# Substitutions in an antibody Fv against a RelE/ParE family toxin

The binder covers a strongly basic surface of a type II toxin-antitoxin RelE/ParE family toxin from Bacteroidota. Arginines and lysines project from its strands and C-terminal helix, beside a hydrophobic patch near the first helix. All structures and binding outcomes here come from computation, not experiment.

Target sequence: MFFKRIDKAILSLEEEPRPIGCIKLKSSSNLYRIRVGAYRIVYLINDTLRSVDLRLVEHRKQAYNRK

Starting Fv: VH: QVQLVESGGGVVQPGRSLRLSCAASGFTFSENDMHWVRQAPGKGLEWVALIEYDGKYKYYADSVKGRFTISRDNSKNTVYLQVNTLRAEDTALYYCARELIGLFSSSGNTLDYWGQGTLVTVSS VL: QSVLTQPPSVSAAPGQMVTISCSGSSSDLERNGVSWYQHLPGTAPKLLIYDNNRRASGIPDRFSGSKSGTSVTLGITGLQTGDEADYYCGTTEDSSDSPVFGGGTKLTVL

Backbone model:
């Protein structure tokens, strides 16, 4: 099921917040992006607390429909 | 093991239609997004369309939007491409390809297994 | 026209090493991973590398990929006559989340 993949990804990010395939979106912040299937997931890393904060989950169809 | 076999190509006149098929085996077909990619004679690879694993969402290159329709039948492990209003520039070898499933990926749209292709020739 | 630019051809002798470059927009290449495909004449295309530098299953370690900023390369060491093929880079167009390919590079092994 789709939720299982996203939940598994979140748990993995808690253990390794900068996995292979993550992209840093801004040089001045800890804002990152990864992909899980058709979804882009944008998150913030707090290195002091060793935690991640999900900021956006966007499906491919949303990107495709914008232009 | 993983096998994708395209069929339905042929020689047709401009304005005609064809239905291409891709029969899949060796994996759980209903879990994978599927793509069509074509290669015109003497040219490189061009992405054409994709359909999500459950058939809910479909995406097309601008060059074929409105003329081509991708579909799938998960009970038959088959993906289809209906190619309508064919033009000379649609002449190409049409490949079916499977999208890689992974927990994390920065690339998306990674095509890990391809078929041998089916040839469409549009000739007047 | 290809969004990704590759040299049209490269050549080297058996046992030697070659690199193939791939260039394109910074928004695509800095924000999306790159894949490499081998297309031997008369066969299905084959995935070599994905996510910039990860080898696909069954691909020997003499094939390698790298990305630094917008500088993207495929490296092939220990060239064999069976490596003679067309090589394509691929990525995702960031704005549309759609696949794009380079124009291809013909490798000749002399």
């Amino acid at each position: 099921m789709f939720f299982k993949r996203i939940d598994k990804a979140i748990l993995s990010l808690e253990e390794e917040p900068r996995p292979i395939g993550c992209i840093k979106l801004k040089s001045s912040s800890n804002l990152y992006r990864i992909r899980v299937g058709a979804y882009r997931i944008v998150y913030l890393i707090n290195d002091t607390l060793r935690s991640v904060d999900l900021r956006l989950v966007e499906h491919r169809k949303q990107a495709y429909n914008r232009k | 093991q993983v096998q994708l076999v395209e069929s339905g190509g042929g020689v047709v006149q401009p304005g005609r239609s064809l239905r291409l098929s891709c029969a899949a085996s060796g994996f759980t077909f209903s879990e994978n997004d599927m793509h069509w990619v074509r290669q015109a004679p003497g040219k490189g690879l061009e992405w054409v369309a994709l359909i999500e694993y459950d058939g809910k969402y479909k995406y097309y290159a601008d060059s074929v939007k409105g003329r081509f329709t991708i579909s799938r039948d998960n009970s038959k492990n088959t993906v289809y491409l209906q190619v309508n209003t064919l033009r000379a520039e649609d002449t190409a070898l049409y490949y079916c390809a499977r999208e890689l499933i992974g927990l994390f990926s920065s690339s998306g749209n990674t095509l890990d297994y391809w078929g041998q292709g089916t040839l469409v020739t549009v000739s007047s | 026209q290809s969004v990704l630019t590759q040299p049209p051809s490269v050549s080297a002798a058996p046992g030697q090493m070659v690199t193939i470059s791939c260039s394109g927009s910074s928004s695509d290449l800095e924000r999306n991973g790159v894949s490499w495909y081998q297309h031997l004449p008369g066969t299905a295309p084959k995935l070599l590398i994905y996510d910039n530098n990860r080898r696909a299953s069954g691909i020997p370690d003499r094939f390698s990929g790298s990305k630094s900023g917008t500088s993207v390369t495929l490296g092939i060491t220990g060239l064999q006559t069976g490596d003679e093929a067309d090589y394509y880079c691929g990525t995702t167009e960031d704005s549309s989340d759609s696949p794009v390919f380079g124009g291809g590079t013909k490798l000749t092994v002399l």

Binder residues are marked HC (heavy chain) or LC (light chain) and numbered sequentially along each chain, not by an antibody scheme. Unmarked residues belong to the target. Each mutant is made from and compared with the reference, the best design so far.

1. The first mutant combines HC Asp33 to Val, HC Leu50 to Phe, LC Ser95 to Thr and LC Asp97 to Leu. HC Asp33 grazes Arg60, HC Leu50 packs against it, and LC Ser95 brushes Ala63. LC Asp97, in CDR-L3, forms salt bridges with Arg35 and Arg60. The set is expected to hurt binding. No reliable pose emerges, but removing two carboxylates beside arginines is a plausible cause.

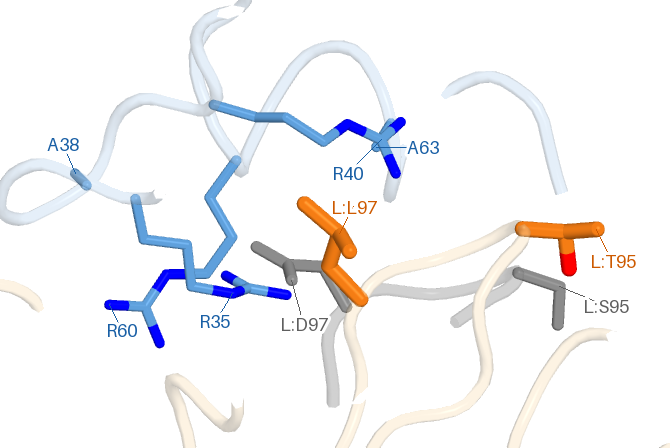
LC Asp97 to Leu and LC Ser95 to Thr near Arg35, Arg40, Arg60 and Ala63, with old side chains gray, new ones orange and target residues blue. Each close-up shows one of several predicted models, with close polar atoms joined by dashes; a bond that most other predictions lack is treated as absent in the text.

2. Next come HC Leu103 to Ile, HC Ser106 to Arg and HC Gly108 to Asp in CDR-H3, with LC Ser96 to Gly. HC Leu103 rests on Lys8 and Ala9, and HC Ser106 on Gly21 and Ile23. HC Gly108 skims Arg35, and LC Ser96 skims Ala63 and Tyr64. The mutant is predicted to be very damaging. Its placement is uncertain, though an added arginine may suit this positive surface poorly.

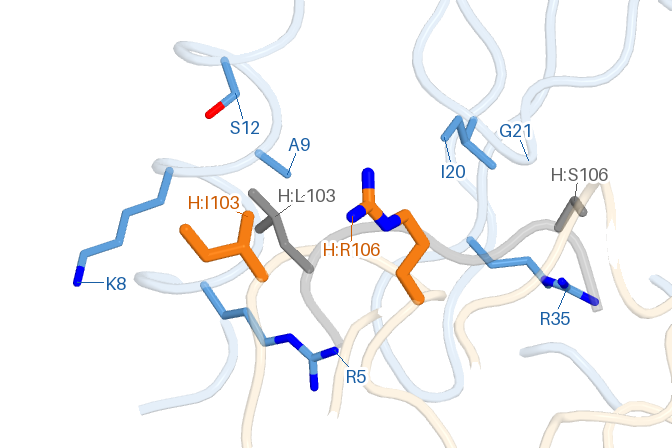
HC Leu103 to Ile and HC Ser106 to Arg near Lys8, Ala9, Gly21 and Arg35.

3. This mutant carries HC Asp33 to Trp, HC Tyr59 to Leu, LC Asn32 to Gln and LC Ser96 to Asn. HC Tyr59, in CDR-H2, lies against Arg60, Lys61 and Tyr64 and hydrogen-bonds to the Lys61 backbone. LC Asn32 bonds to Arg35, while the other two make only glancing contacts. The prediction is strongly harmful, with no dependable pose. Leucine lacks tyrosine's ring and hydroxyl, which may contribute.

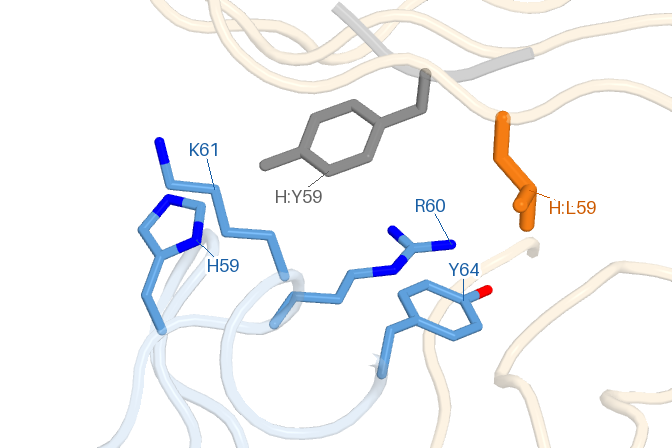
HC Tyr59 to Leu beside His59, Arg60, Lys61 and Tyr64.

4. HC Leu50 to Gln and LC Asp97 to Gly alter two neighbours of Arg60, one packing on it and one pairing with its charge. They are expected to hurt badly. The complex cannot be modelled with confidence, but glycine could not replace the aspartate's salt bridges.

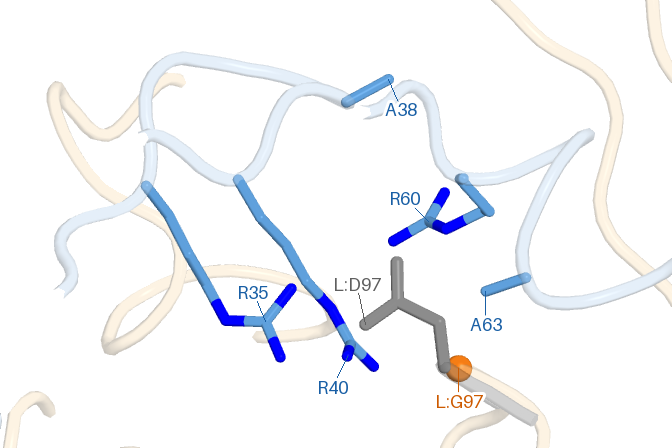
LC Asp97 to Gly, overlaid on the reference pose, near Arg35, Arg40 and Arg60.

5. HC Leu50 to Gln now accompanies HC Glu99 to Phe, at a CDR-H3 position that also forms a salt bridge with Arg60. This pair is predicted to be harmful and yields no trustworthy pose. Lost charge pairing may be responsible, although the shared glutamine could matter in both mutants.

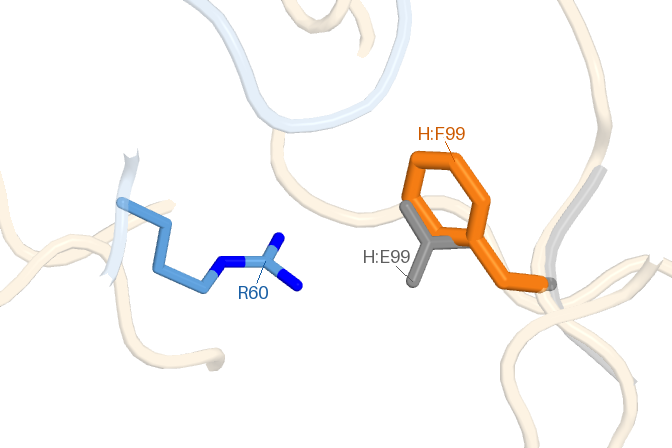
HC Glu99 to Phe, overlaid on the reference pose, beside Arg60.

6. Here the substitutions are HC Leu103 to Ile, HC Phe104 to Leu, HC Asn109 to Tyr and LC Arg54 to Lys. Next to HC Leu103 on the first helix, HC Phe104 nestles among Ala9, Ser12, Leu13, Pro19 and Ile34. HC Asn109 hydrogen-bonds to Arg60, and LC Arg54 leans on Ile20. Together they are predicted to be damaging. The pose is unresolved, but leucine may fill the hydrophobic patch less well than a ring.

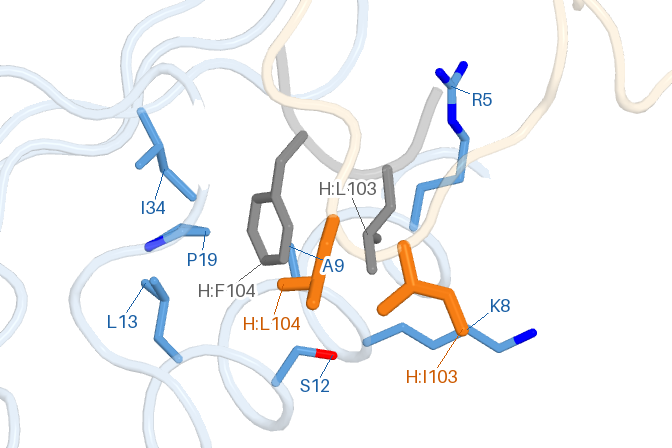
HC Phe104 to Leu and HC Leu103 to Ile among Ala9, Leu13, Pro19 and Ile34.

7. HC Ile101 to Phe and LC Thr92 to Asn replace residues that only just reach Arg5 and Arg35, respectively. The pair is expected to help, and this mutant becomes the reference. HC Phe101 packs on Arg5, perhaps because a flat ring suits the guanidinium group, while LC Asn92 stays peripheral. HC Phe104 also gains Val36, though HC Ser106 loses its packing and LC Asn32 its bond to Arg35. Neither substitution can be credited alone.

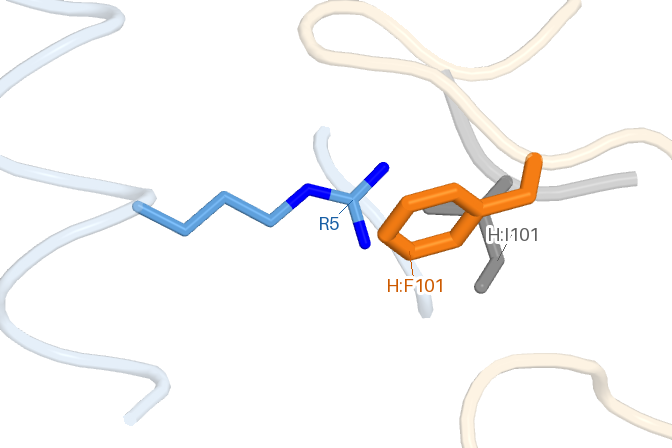
HC Ile101 to Phe beside Arg5.

8. HC Tyr57 to Ala, HC Ser105 to Ala, HC Ser107 to Trp and LC Asp97 to Ala arrive together. HC Tyr57 covers His59 and Lys61, HC Ser105 bonds backbone to backbone with Arg35, HC Ser107 grazes Arg35, and LC Asp97 bridges Arg35 and Arg60. The result is predicted to be highly damaging. The tryptophan packs widely, on Arg35, Ala38, Tyr39, Arg40 and Arg60, but the salt bridges, backbone bond and tyrosine packing disappear. Added bulk apparently cannot make up for them.

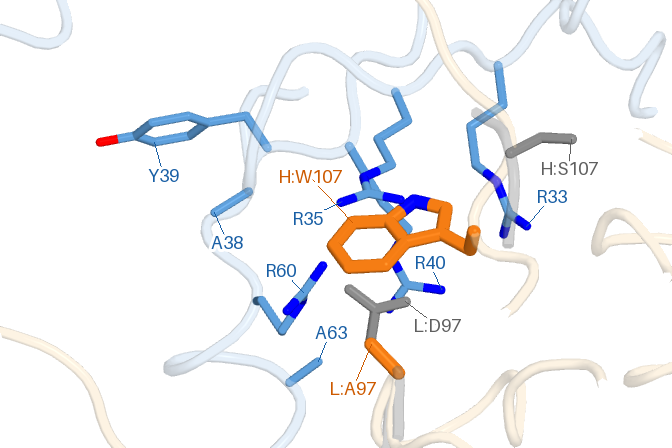
HC Ser107 to Trp and LC Asp97 to Ala near Arg35, Tyr39, Arg40 and Arg60.

9. This mutant has HC Gly102 to Pro, HC Leu103 to Glu, LC Arg31 to Asp and LC Ser95 to Gly. HC Gly102 makes a backbone bond to Arg5, and HC Leu103 sits on Lys8 and Ala9. LC Arg31 makes a backbone bond to Arg33 despite their like charges, and LC Ser95 lightly touches Arg40 and the C-terminal end. The combination is expected to hurt. Both backbone bonds survive, but neither new acid forms a salt bridge. LC Asp94 and LC Asp97 lose their hold on Arg40, which may outweigh gains elsewhere.

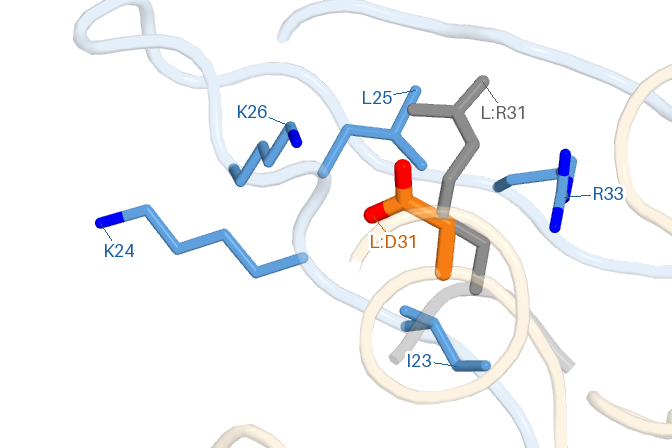
LC Arg31 to Asp near Ile23, Leu25 and Arg33.

10. HC Tyr59 to Val and HC Phe101 to Gln remove the rings lying on Arg60, Lys61 and Tyr64 and on Arg5. LC Asn92 to Gln and LC Ser95 to Tyr change two marginal contacts. The mutant is predicted to be very harmful. With no settled pose, lost aromatic packing is only a likely explanation.

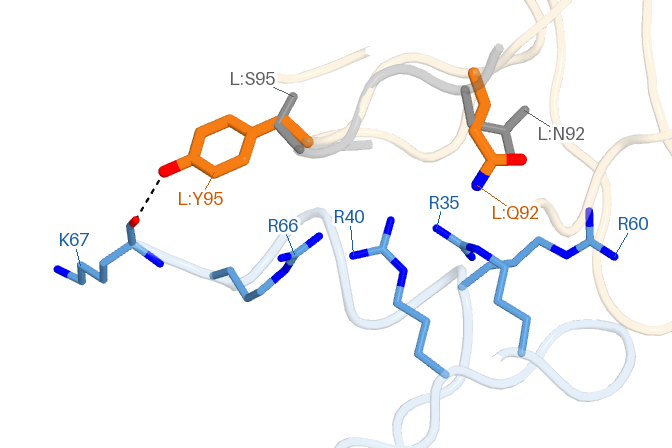
LC Ser95 to Tyr and LC Asn92 to Gln near Arg35, Arg40, Arg60 and Arg66.

11. HC Ser105 to Asn changes the residue paired with the Arg35 backbone, and LC Asn32 to Arg one now hydrogen-bonded to Arg33. These are expected to hurt considerably. No convincing complex forms in the model, possibly because the new arginine is repelled by the target's own.

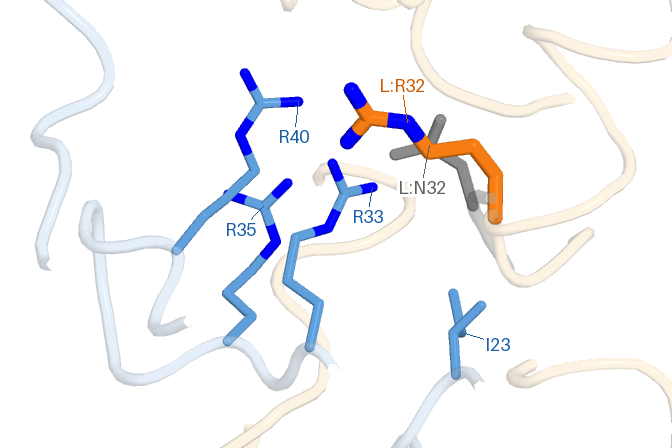
LC Asn32 to Arg, overlaid on the reference pose, near Arg33, Arg35 and Arg40.

12. HC Phe101 to Gly, LC Arg31 to Thr, LC Asn92 to Arg and LC Ser96 to Phe affect contacts with Arg5, Arg33, the Arg35 and Arg60 pair, and Lys67, respectively. The predicted effect is severely damaging, and the pose is unreliable. Losing the ring on Arg5 and adding positive charge near Arg35 are both suspects.

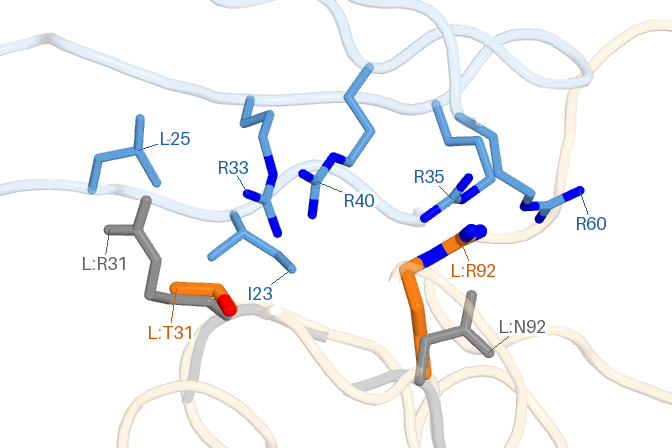
LC Arg31 to Thr and LC Asn92 to Arg, overlaid on the reference pose, near Arg33, Arg35 and Arg60.

13. LC Ser96 to Tyr is made alone, at a CDR-L3 position resting on Lys67. It is predicted to be advantageous and joins the reference. The tyrosine packs on both Arg66 and Lys67, whose long side chains probably suit a broad ring. Nearby, HC Glu52 gains a salt bridge with Arg60 as LC Asp97 loses its own.

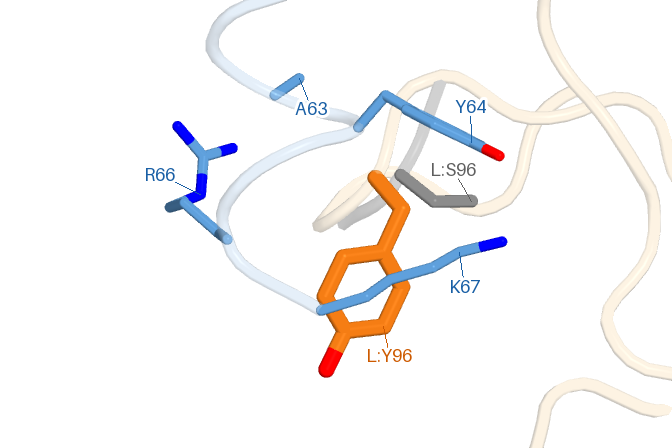
LC Ser96 to Tyr near Tyr64, Arg66 and Lys67.

14. HC Gly102 to Leu adds a side chain where the backbone bonds to Arg5. It is predicted to be tolerated, with no real gain, so the reference stays. The bond goes and the leucine merely brushes Gly37, suggesting that the bond is dispensable.

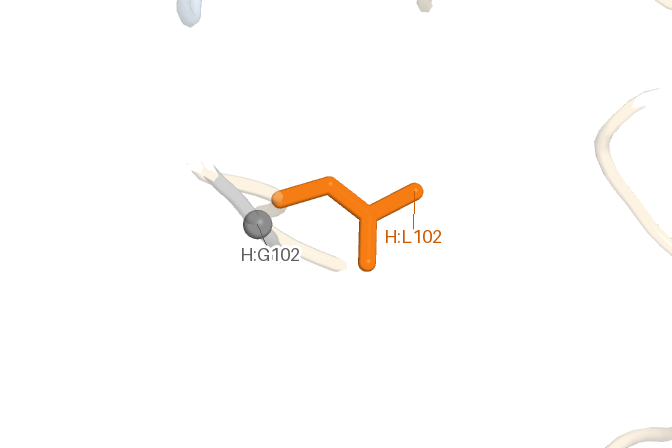
HC Gly102 to Leu, with no target residue close enough to draw.

15. HC Glu99 to Asp shortens a partner of Arg60, and HC Ser106 to Leu enlarges a residue packed and backbone-bonded against Gly21. HC Ser107 to Gly and LC Asn92 to Val alter faint contacts with Arg35. The set is expected to hurt greatly. No firm pose is available, but shorter reach or crowding at Gly21 could be involved.

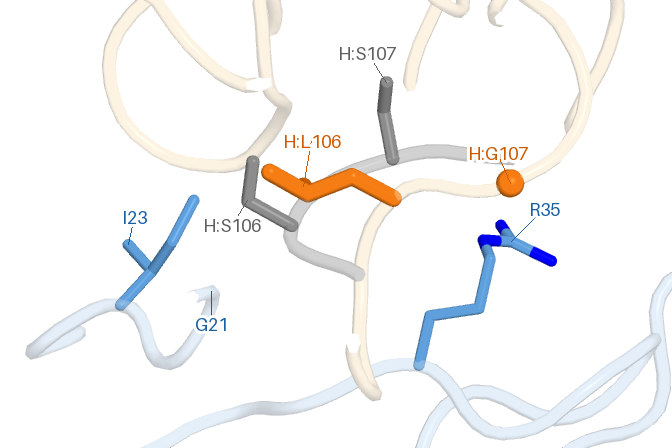
HC Ser106 to Leu and HC Ser107 to Gly, overlaid on the reference pose, near Gly21, Ile23 and Arg35.

16. HC Leu50 to Phe and HC Tyr59 to Leu change the packing around Arg60, and HC Gly108 to Pro sits at the edge of Arg35. LC Asp94 to His replaces the acid bridging Arg33 and Arg40. This mutant is predicted to be strongly damaging and cannot be placed reliably. Losing both the tyrosine and a double salt bridge probably contributes.

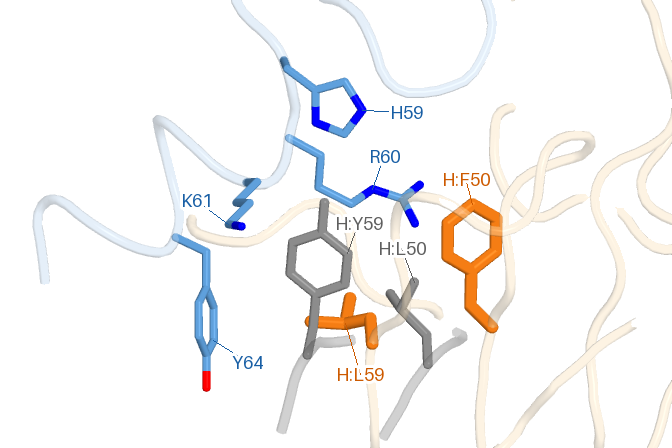
HC Tyr59 to Leu and HC Leu50 to Phe near Arg60, Lys61 and Tyr64.

17. HC Glu52 to Asp shortens another partner of Arg60. LC Arg31 to Leu replaces a CDR-L1 residue that packs on Leu25 and bonds to Arg33 through its backbone. The pair is predicted to be very harmful. The model gives no credible pose, and the earlier contacts do not explain so large a drop.

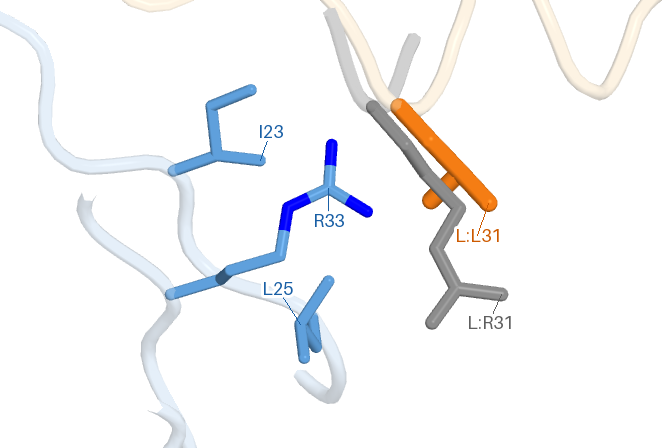
LC Arg31 to Leu near Ile23, Leu25 and Arg33.

18. HC Glu52 to Asp and LC Arg31 to Leu return, with HC Gly102 to Leu and HC Leu103 to Glu at positions touching Arg5 and Ala9. The four are predicted to be helpful and are carried forward. HC Asp52 keeps the Arg60 salt bridge, LC Leu31 keeps the Arg33 bond, and HC Glu103 makes little contact. HC Leu102 bonds backbone to backbone with Gly37, HC Phe101 gains packing there, and HC Ser107 gains a backbone bond to Arg35. CDR-H3 may be seated better, but each substitution has also appeared without benefit, so the gain seems to depend on the combination.

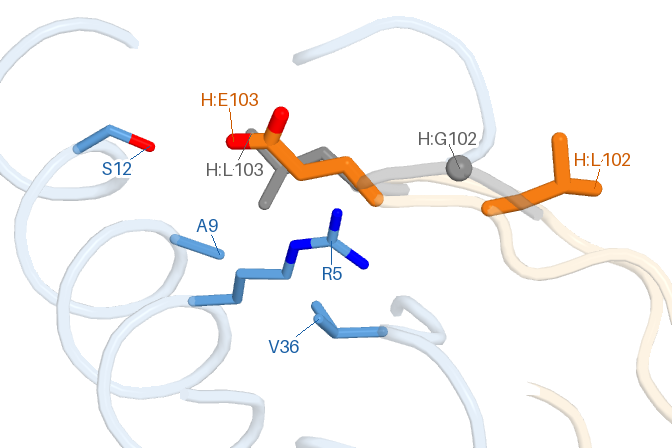
HC Leu103 to Glu and HC Gly102 to Leu near Arg5, Ala9 and Val36.

Mutant 18 is the best design overall, keeping the substitutions from mutants 7 and 13 along with its own. It is predicted to bind far better than the starting Fv, with moderate confidence in the modelled interface.

Final Fv: VH: QVQLVESGGGVVQPGRSLRLSCAASGFTFSENDMHWVRQAPGKGLEWVALIDYDGKYKYYADSVKGRFTISRDNSKNTVYLQVNTLRAEDTALYYCARELFLEFSSSGNTLDYWGQGTLVTVSS VL: QSVLTQPPSVSAAPGQMVTISCSGSSSDLELNGVSWYQHLPGTAPKLLIYDNNRRASGIPDRFSGSKSGTSVTLGITGLQTGDEADYYCGTNEDSYDSPVFGGGTKLTVL

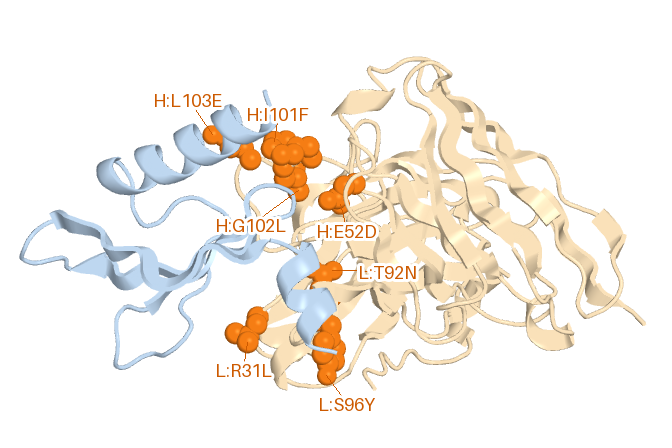
The final complex, with the target pale blue, the binder pale orange and side chains that differ from the start as orange spheres.

The predictions favor acids facing the target's central arginines. HC Asp33, HC Asp52 and HC Glu99 surround Arg60, LC Asp94 pairs with Arg33 and Arg40, and LC Asp97 pairs with Arg35. They favor aromatic rings around that centre: HC Tyr57 and HC Tyr59 around Lys61, HC Phe101 on Phe2 and Arg5, HC Phe104 in the hydrophobic patch, and LC Tyr96 on Arg66 and Lys67. Small residues at HC 105 to 107 appear to let CDR-H3 lie close to Arg35 and Gly21.

The predictions disfavor adding arginines, neutralizing the bridging acids and shrinking those rings. Most of these warnings come from mutants with several substitutions, so they are firmer as patterns than as rules for any single position.